Target, a PAS domain-containing protein from Rhodospirillales: MTILDDVESPILRRFYQYYLEKRGDRAFPARADLDPVDFAYALGDITLIEVEYDPVRFKFRLDGSRHVERFGFDLTGRSLDEFPYPEMRQAIFDSYKDVIDHREPRRYFRDLESSGRWFRYETLLLPLSRDGKVIDMIVSAISFHDLQIPIEPN

Starting minibinder: GKRYTLEQLEQLILEHLAENEGVSSVVDILLGMFRKEVDIDPEQIPFAVKTFKNVFRDYTIWKSP

Structure prediction before any mutation:
């Protein structure tokens, strides 16, 4: 069963179709198989994550420029451990872990509050591998539903 | 001059960057977009410059070894 039909955002659906095209019959494409000229429409909303093992850790190779503007901080070259919203950090970690454990694309809709801030968006998480065996990167693409609502305490 | 959407600008910029890989003259790429190949509305120039800076950053980091 493909998750393509579950993806609501047209931009994320377009990016997923591109990923599947580059993957072909392989389990995973490599980062080198994906050329930003082919996904200009999504590049700014892309996060590229390096996966480390023993222990499992996630490092941001690229925190895309629109992602940085929307979130208000830039984690390029830094660890997920440094994400400044603890509940959101844990949700992100769990979803990246889910991808590497199941070894397949995952789609999430985030709708949660962390430290007085709401995070509401659709995200597509796609595994990458240089050797076709070890998932060494995840490419994450996000799409916001129409509103970023300022967070107010209840 | 024409008014471009964000996606149109991103695509134009990326295409120019890909054609001019290794070129250190960011100014020449911008001039080519605004004066010869892309007839942009002057009111949109600050938006286009910001878009270029963002795309250049993202592209360069993605392409790095």
């Amino acid at each position: 069963m493909t998750i393509l039909d579950d993806v609501e955002s047209p931009i994320l659906r377009r990016f997923y179709q591109y990923y599947l095209e580059k993957r072909g019959d392989r389990a995973f494409p490599a980062r080198a198989d994906l050329d930003p000229v082919d996904f200009a429409y999504a590049l700014g909303d892309i996060t590229l994550i390096e996966v480390e093992y023993d222990p499992v850790r996630f490092k941001f190779r690229l925190d895309g420029s629109r992602h940085v503007e929307r979130f208000g901080f830039d984690l390029t070259g830094r660890s997920l451990d440094e994400f400044p919203y603890p509940e959101m950090r844990q949700a992100i970690f769990d979803s990246y872990k889910d991808v590497i454990d199941h070894r397949e694309p995952r789609r999430y809709f985030r709708d949660l509050e962390s430290s007085g801030r709401w995070f509401r968006y659709e995200t597509l998480l796609l595994p990458l591998s240089r050797d076709g065996k070890v998932i060494d990167m995840i490419v994450s693409a996000i799409s916001f539903h129409d509103l970023q609502i300022p967070i107010e305490p209840n | 001059g024409k008014r471009y959407t964000l996606e149109q600008l991103e695509q134009l910029i990326l295409e120019h960057l890909a054609e001019n890989e290794g070129v250190s003259s960011v100014v020449d790429i911008l001039l080519g977009m605004f004066r010869k190949e892309v007839d942009i509305d002057p009111e949109q120039i600050p938006f286009a410059v910001k878009t270029f800076k963002n795309v250049f950053r993202d592209y360069t980091i993605w392409k790095s070894p």

All structures and binding outcomes here are computed, and none is measured.

## Design 1

Problem: Is Q11F/L14P/D58F/P65Q predicted to bind more or less avidly than the starting minibinder?

Solution: Less avidly, so the start remains the working design, the best so far. In helix 3, F58 gains hydrophobic contacts but loses aspartate's hydrogen bonds to target S65. Binder positions 11 and 14 leave target A40, and proline may distort helix 1. The pose shifts, and a hydrogen bond from binder Q65 to target R61 apparently cannot compensate.

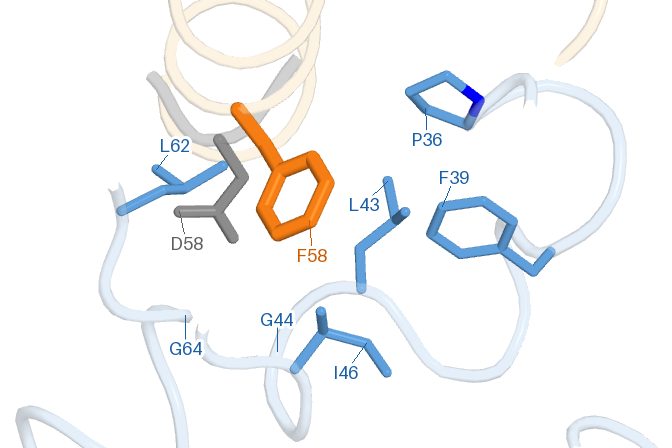
D58F with target P36, F39, L43, I46 and L62, showing the old side chain in gray, the new in orange and target residues in blue. Here and below, any dashes link polar atoms that lie close in one sampled model; the text follows the consensus of the predictions, so the two can differ.

## Design 2

Problem: Where does R3K stand against the working design in predicted binding?

Solution: About level, and it is not kept. Both side chains are positive, and neither steadily reaches the target from this loop.

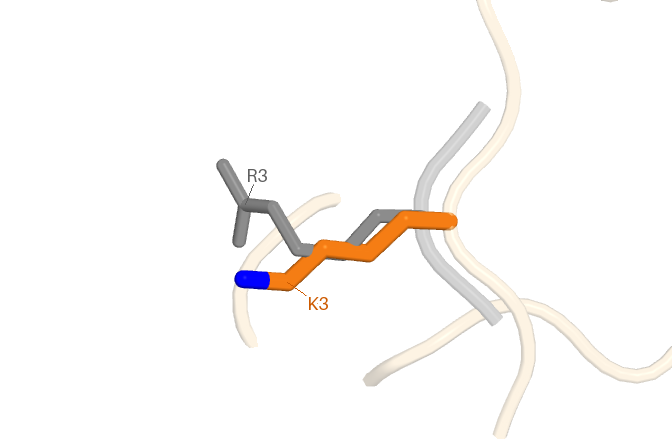
R3K, with no target residue near enough to draw.

## Design 3

Problem: Does E7R/E10K strengthen or weaken the modelled complex?

Solution: It weakens it and is dropped. In helix 1, E7 forms a salt bridge with target R14, and binder E10 with target R66. Reversing the charges removes both bridges, along with position 7's contact with target Y41. These arginines probably favor acidic partners.

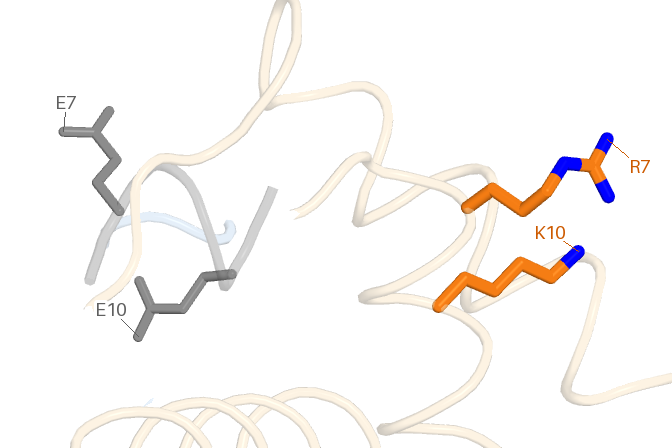
E7R/E10K, with the old binder overlaid on the new pose and no target residue in range.

## Design 4

Problem: What is the impact of L6N/L14K/W62L/K63R on predicted binding strength?

Solution: It is essentially unaffected, and the working design stays. In helix 3, W62 fills a largely hydrophobic target pocket and hydrogen-bonds to the backbone of target L34. Leucine loses that bond but still meets target P36, F39, I46 and L62. Binder K14 gains a hydrogen bond to the backbone of target L43, though it lies near the target's positive R66. Gains and losses may cancel.

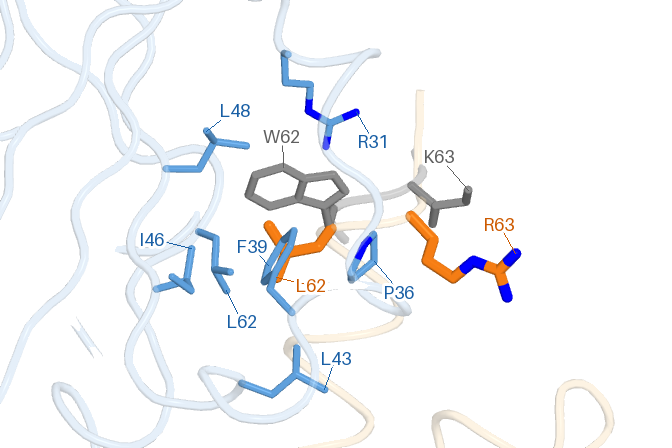
W62L/K63R with target R31, P36, F39, I46, L48 and L62.

## Design 5

Problem: Is E7A/K50Y/W62Y/P65K expected to bind more or less avidly?

Solution: Far less avidly, and it is discarded. No reliable pose emerges, so its contacts are unknown. The mutations remove the charges that pair with target R14 and E69 and put a hydroxyl on the pocket-filling residue, any of which could contribute.

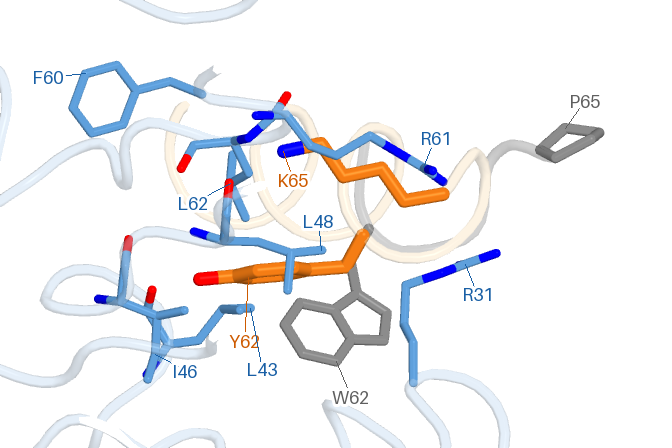
W62Y/P65K overlaid on the earlier pose, with target R31, I46, L48, R61 and L62.

## Design 6

Problem: Where does E10R/Q11L/K50R/S64N place in computed binding?

Solution: Behind the working design, which stays. Binder positions 10 and 50 lose their salt bridges to target R66 and E69, even though R50 remains positive. Binder L11 leaves target A40, and binder N64 keeps only the backbone hydrogen bond to target R61. The lost polar pairings are a plausible cause.

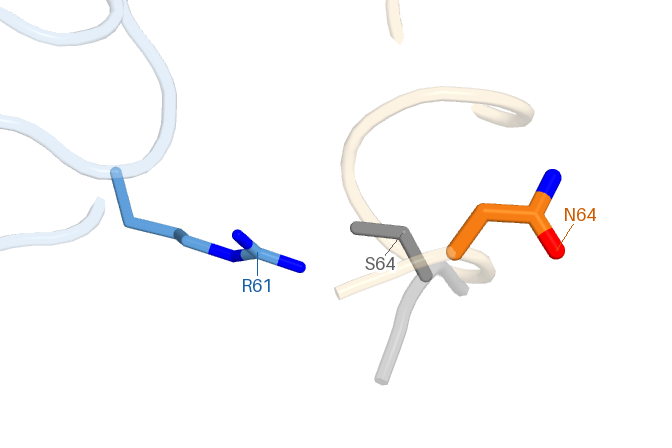
S64N with target R61.

## Design 7

Problem: Is D58V/W62E predicted to strengthen or weaken the complex?

Solution: It weakens it greatly and is dropped. The binder cannot be placed with confidence, but chemistry suggests why. Valine cannot reproduce aspartate's hydrogen bonds to target S65, and glutamate would bring a charge into the hydrophobic pocket.

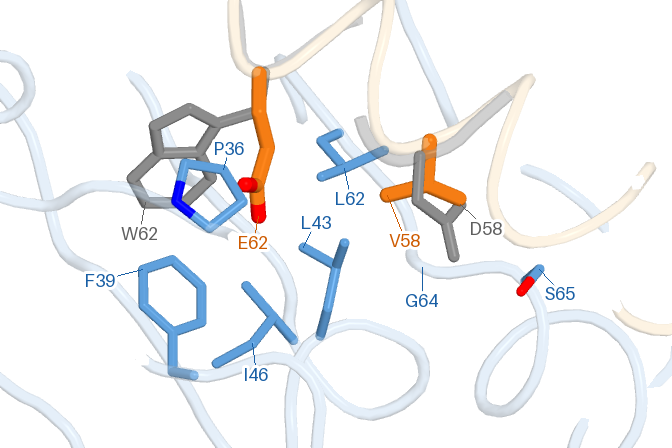
D58V/W62E overlaid on the earlier pose, with target P36, F39, L43, I46, L62 and S65.

## Design 8

Problem: How does A18G affect computed binding strength?

Solution: It hardly changes, and the mutation is not adopted. This helix 1 alanine only grazes target V37, so removing its methyl group probably costs little.

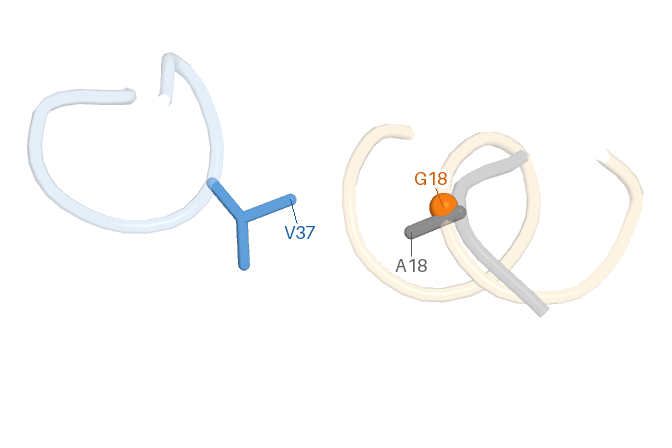
A18G with target V37.

## Design 9

Problem: Is D58E/K63R modelled to bind more or less avidly?

Solution: About equally avidly, so the working design stands. The longer E58 preserves the hydrogen bonds to the side chain and backbone of target S65, suggesting that the carboxylate matters more than its exact reach. Binder R63 stays peripheral, just brushing target R31.

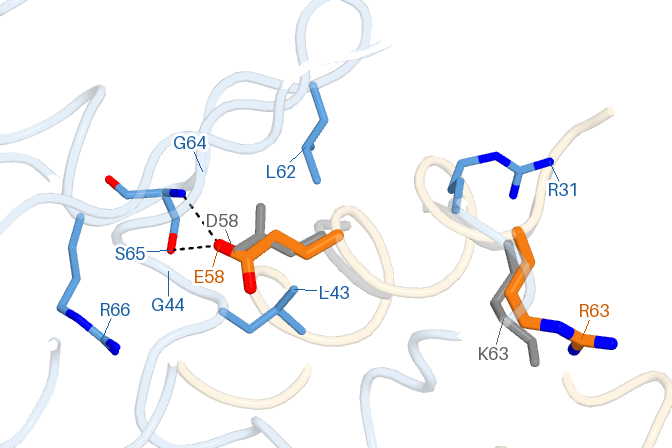
D58E/K63R with target R31, L43, G64 and S65.

## Design 10

Problem: Where does L14A stand in predicted binding?

Solution: Ahead, and it becomes the working design. Leucine in helix 1 rests against target P36, A40 and L43, whereas alanine meets target V37. Binder E10 now touches target A40, binder A18 settles against target V37, and binder K63 forms a salt bridge with target D35. The smaller side chain may let the helix seat better.

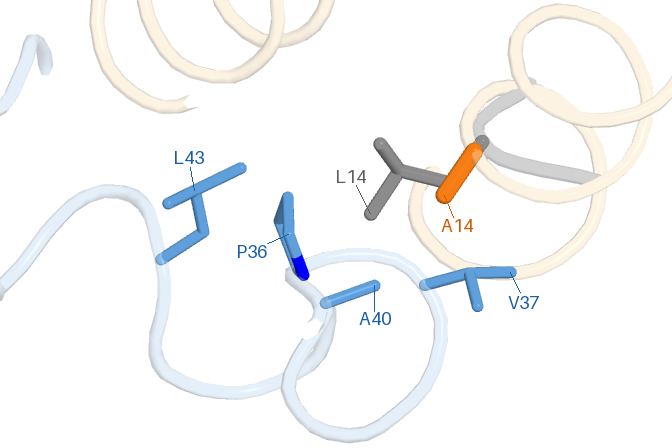
L14A with target P36, V37, A40 and L43.

## Design 11

Problem: Does R3K/V26D/V38I/N54D strengthen or weaken the predicted complex?

Solution: It strengthens it, and all four mutations carry forward. The contacts do not explain the gain. Loop positions 3, 26 and 38 make no lasting target contact. In helix 3, D54 stays against target S65 but trades a hydrogen bond to target E69 for a close approach of like charges.

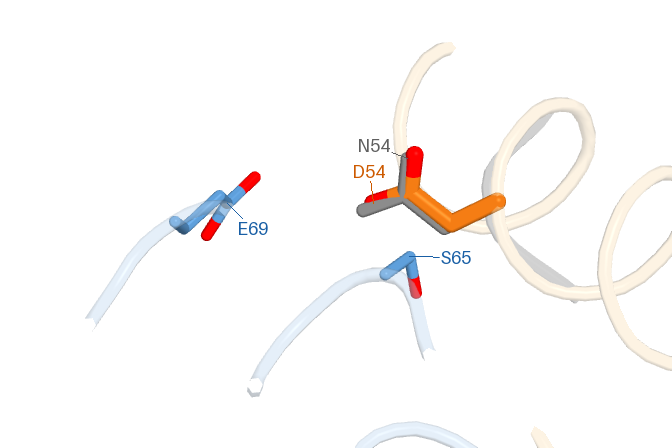
N54D with target S65 and E69.

## Design 12

Problem: What does Q11M/K50Y do to expected binding strength?

Solution: It decreases sharply, and neither mutation is kept. Binder Q11 by now hydrogen-bonds to the backbone of target V37, while binder K50 pairs with target E69. Neither replacement holds a contact. The pose shifts and binder E7 loses target R14 and Y41, so the original polar pairings may help orient the binder.

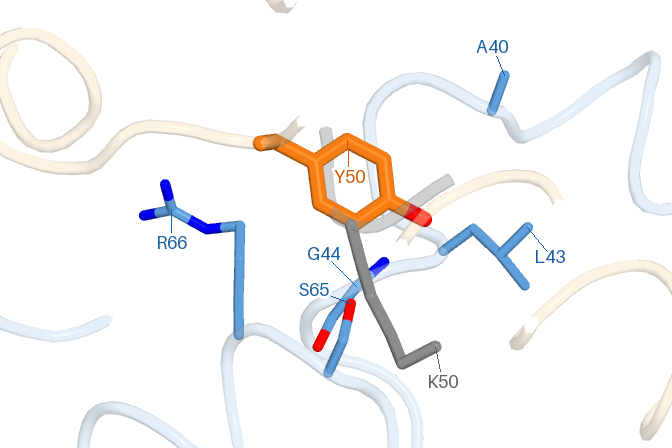
K50Y, with the old binder overlaid on the new pose, and target A40, L43, G44, S65 and R66.

## Design 13

Problem: Is E7R/A14I/A18T/Y59E predicted to bind more or less avidly?

Solution: Far less avidly, and it is set aside. Without a dependable pose, explanations are tentative. E7R reverses the charge facing target R14, larger residues replace both alanines beside target V37, and Y59E swaps the ring lying on target P36 for an acid.

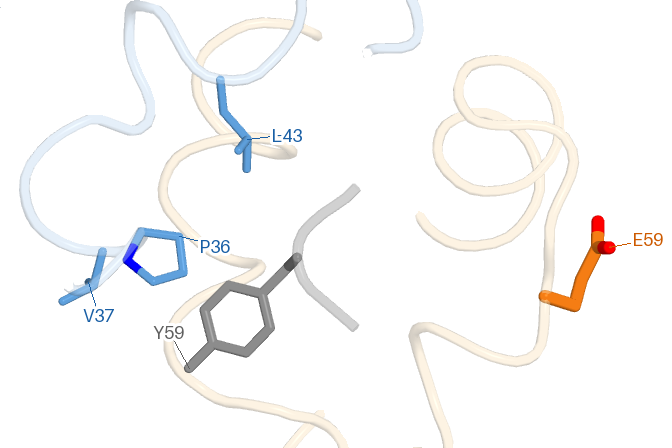
Y59E overlaid on the earlier pose, with target P36, V37 and L43.

## Design 14

Problem: How does Q11I/Y59E/S64N/P65T compare with the working design in modelled binding?

Solution: It falls far behind and is dropped. No trustworthy pose is found. Isoleucine cannot make glutamine's hydrogen bond to target V37, glutamate seems a poor partner for target P36, and the tail that hydrogen-bonds to target R31 and R61 is altered. Y59E recurs here but is never tested alone.

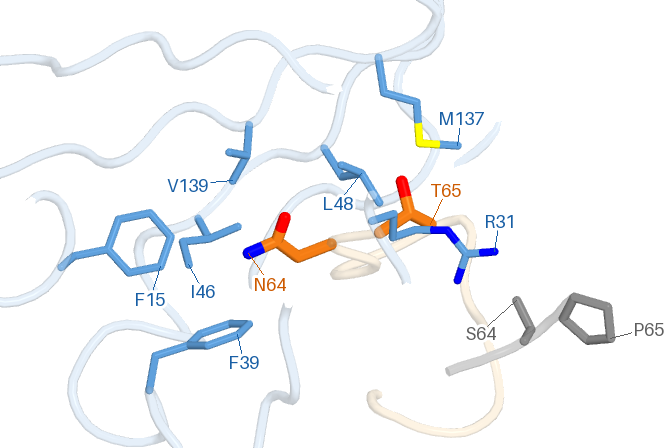
S64N/P65T overlaid on the earlier pose, with target R31, F39, I46, L48 and V139.

## Design 15

Problem: Does R35L/E43K strengthen or weaken the computed complex?

Solution: It strengthens it, and both mutations join the working design. Neither position 35 in helix 2 nor position 43 in helix 3 steadily touches the target, before or after. Binder A18 even loses target V37, and binder K63 its bridge to target D35, so the contacts leave this gain unexplained.

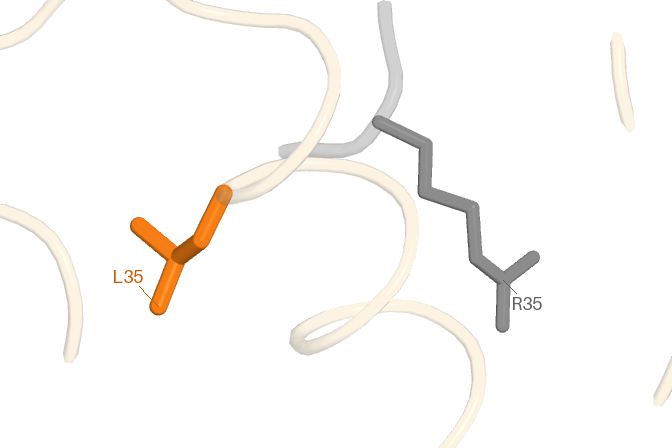
R35L, with the old binder overlaid on the new pose and no target residue nearby.

## Design 16

Problem: What effect does L6I have on predicted binding strength?

Solution: Practically none, and it is not kept. These similar side chains both merely skim target R66 from helix 1.

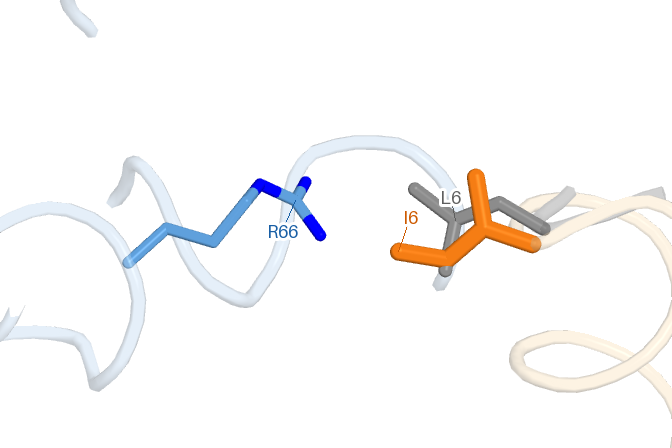
L6I with target R66.

## What the predictions favor

The best overall is design 15, which carries R3K/L14A/V26D/R35L/V38I/E43K/N54D. It has a confidently modelled interface and is predicted to bind far better than the start.

Final sequence: GKKYTLEQLEQLIAEHLAENEGVSSDVDILLGMFLKEIDIDPKQIPFAVKTFKDVFRDYTIWKSP

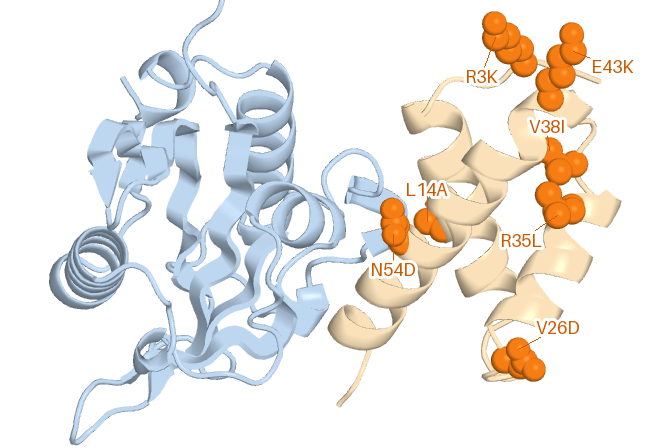
The final complex, with the target pale blue, the binder pale orange and side chains that differ from the start as orange spheres.

In helix 3, the predictions favor a hydrophobic residue at position 62 for the pocket around target P36, F39, I46 and L62. Tryptophan fills it, and leucine is tolerated in one combination. Binder position 58 suits either acid, hydrogen-bonded to target S65. Nearby, binder Y59 covers target P36, and the tail hydrogen-bonds to target R61. Binder R57 and I61, never varied, pair with target D74 and rest on target L62, respectively.

Around this core, the predictions favor acids at binder positions 7 and 10 for target R14 and R66, and lysine at position 50 for target E69. Beside target V37, they favor a hydrogen-bonding glutamine at binder position 11 and a small alanine at 14.

The changes to avoid all come from combined mutations, so individual blame is uncertain. In the binder, the predictions argue against positive charges at 7 and 10, hydrophobic replacements at 11 and 58, proline at 14, tyrosine at 50, and glutamate at 59 or 62.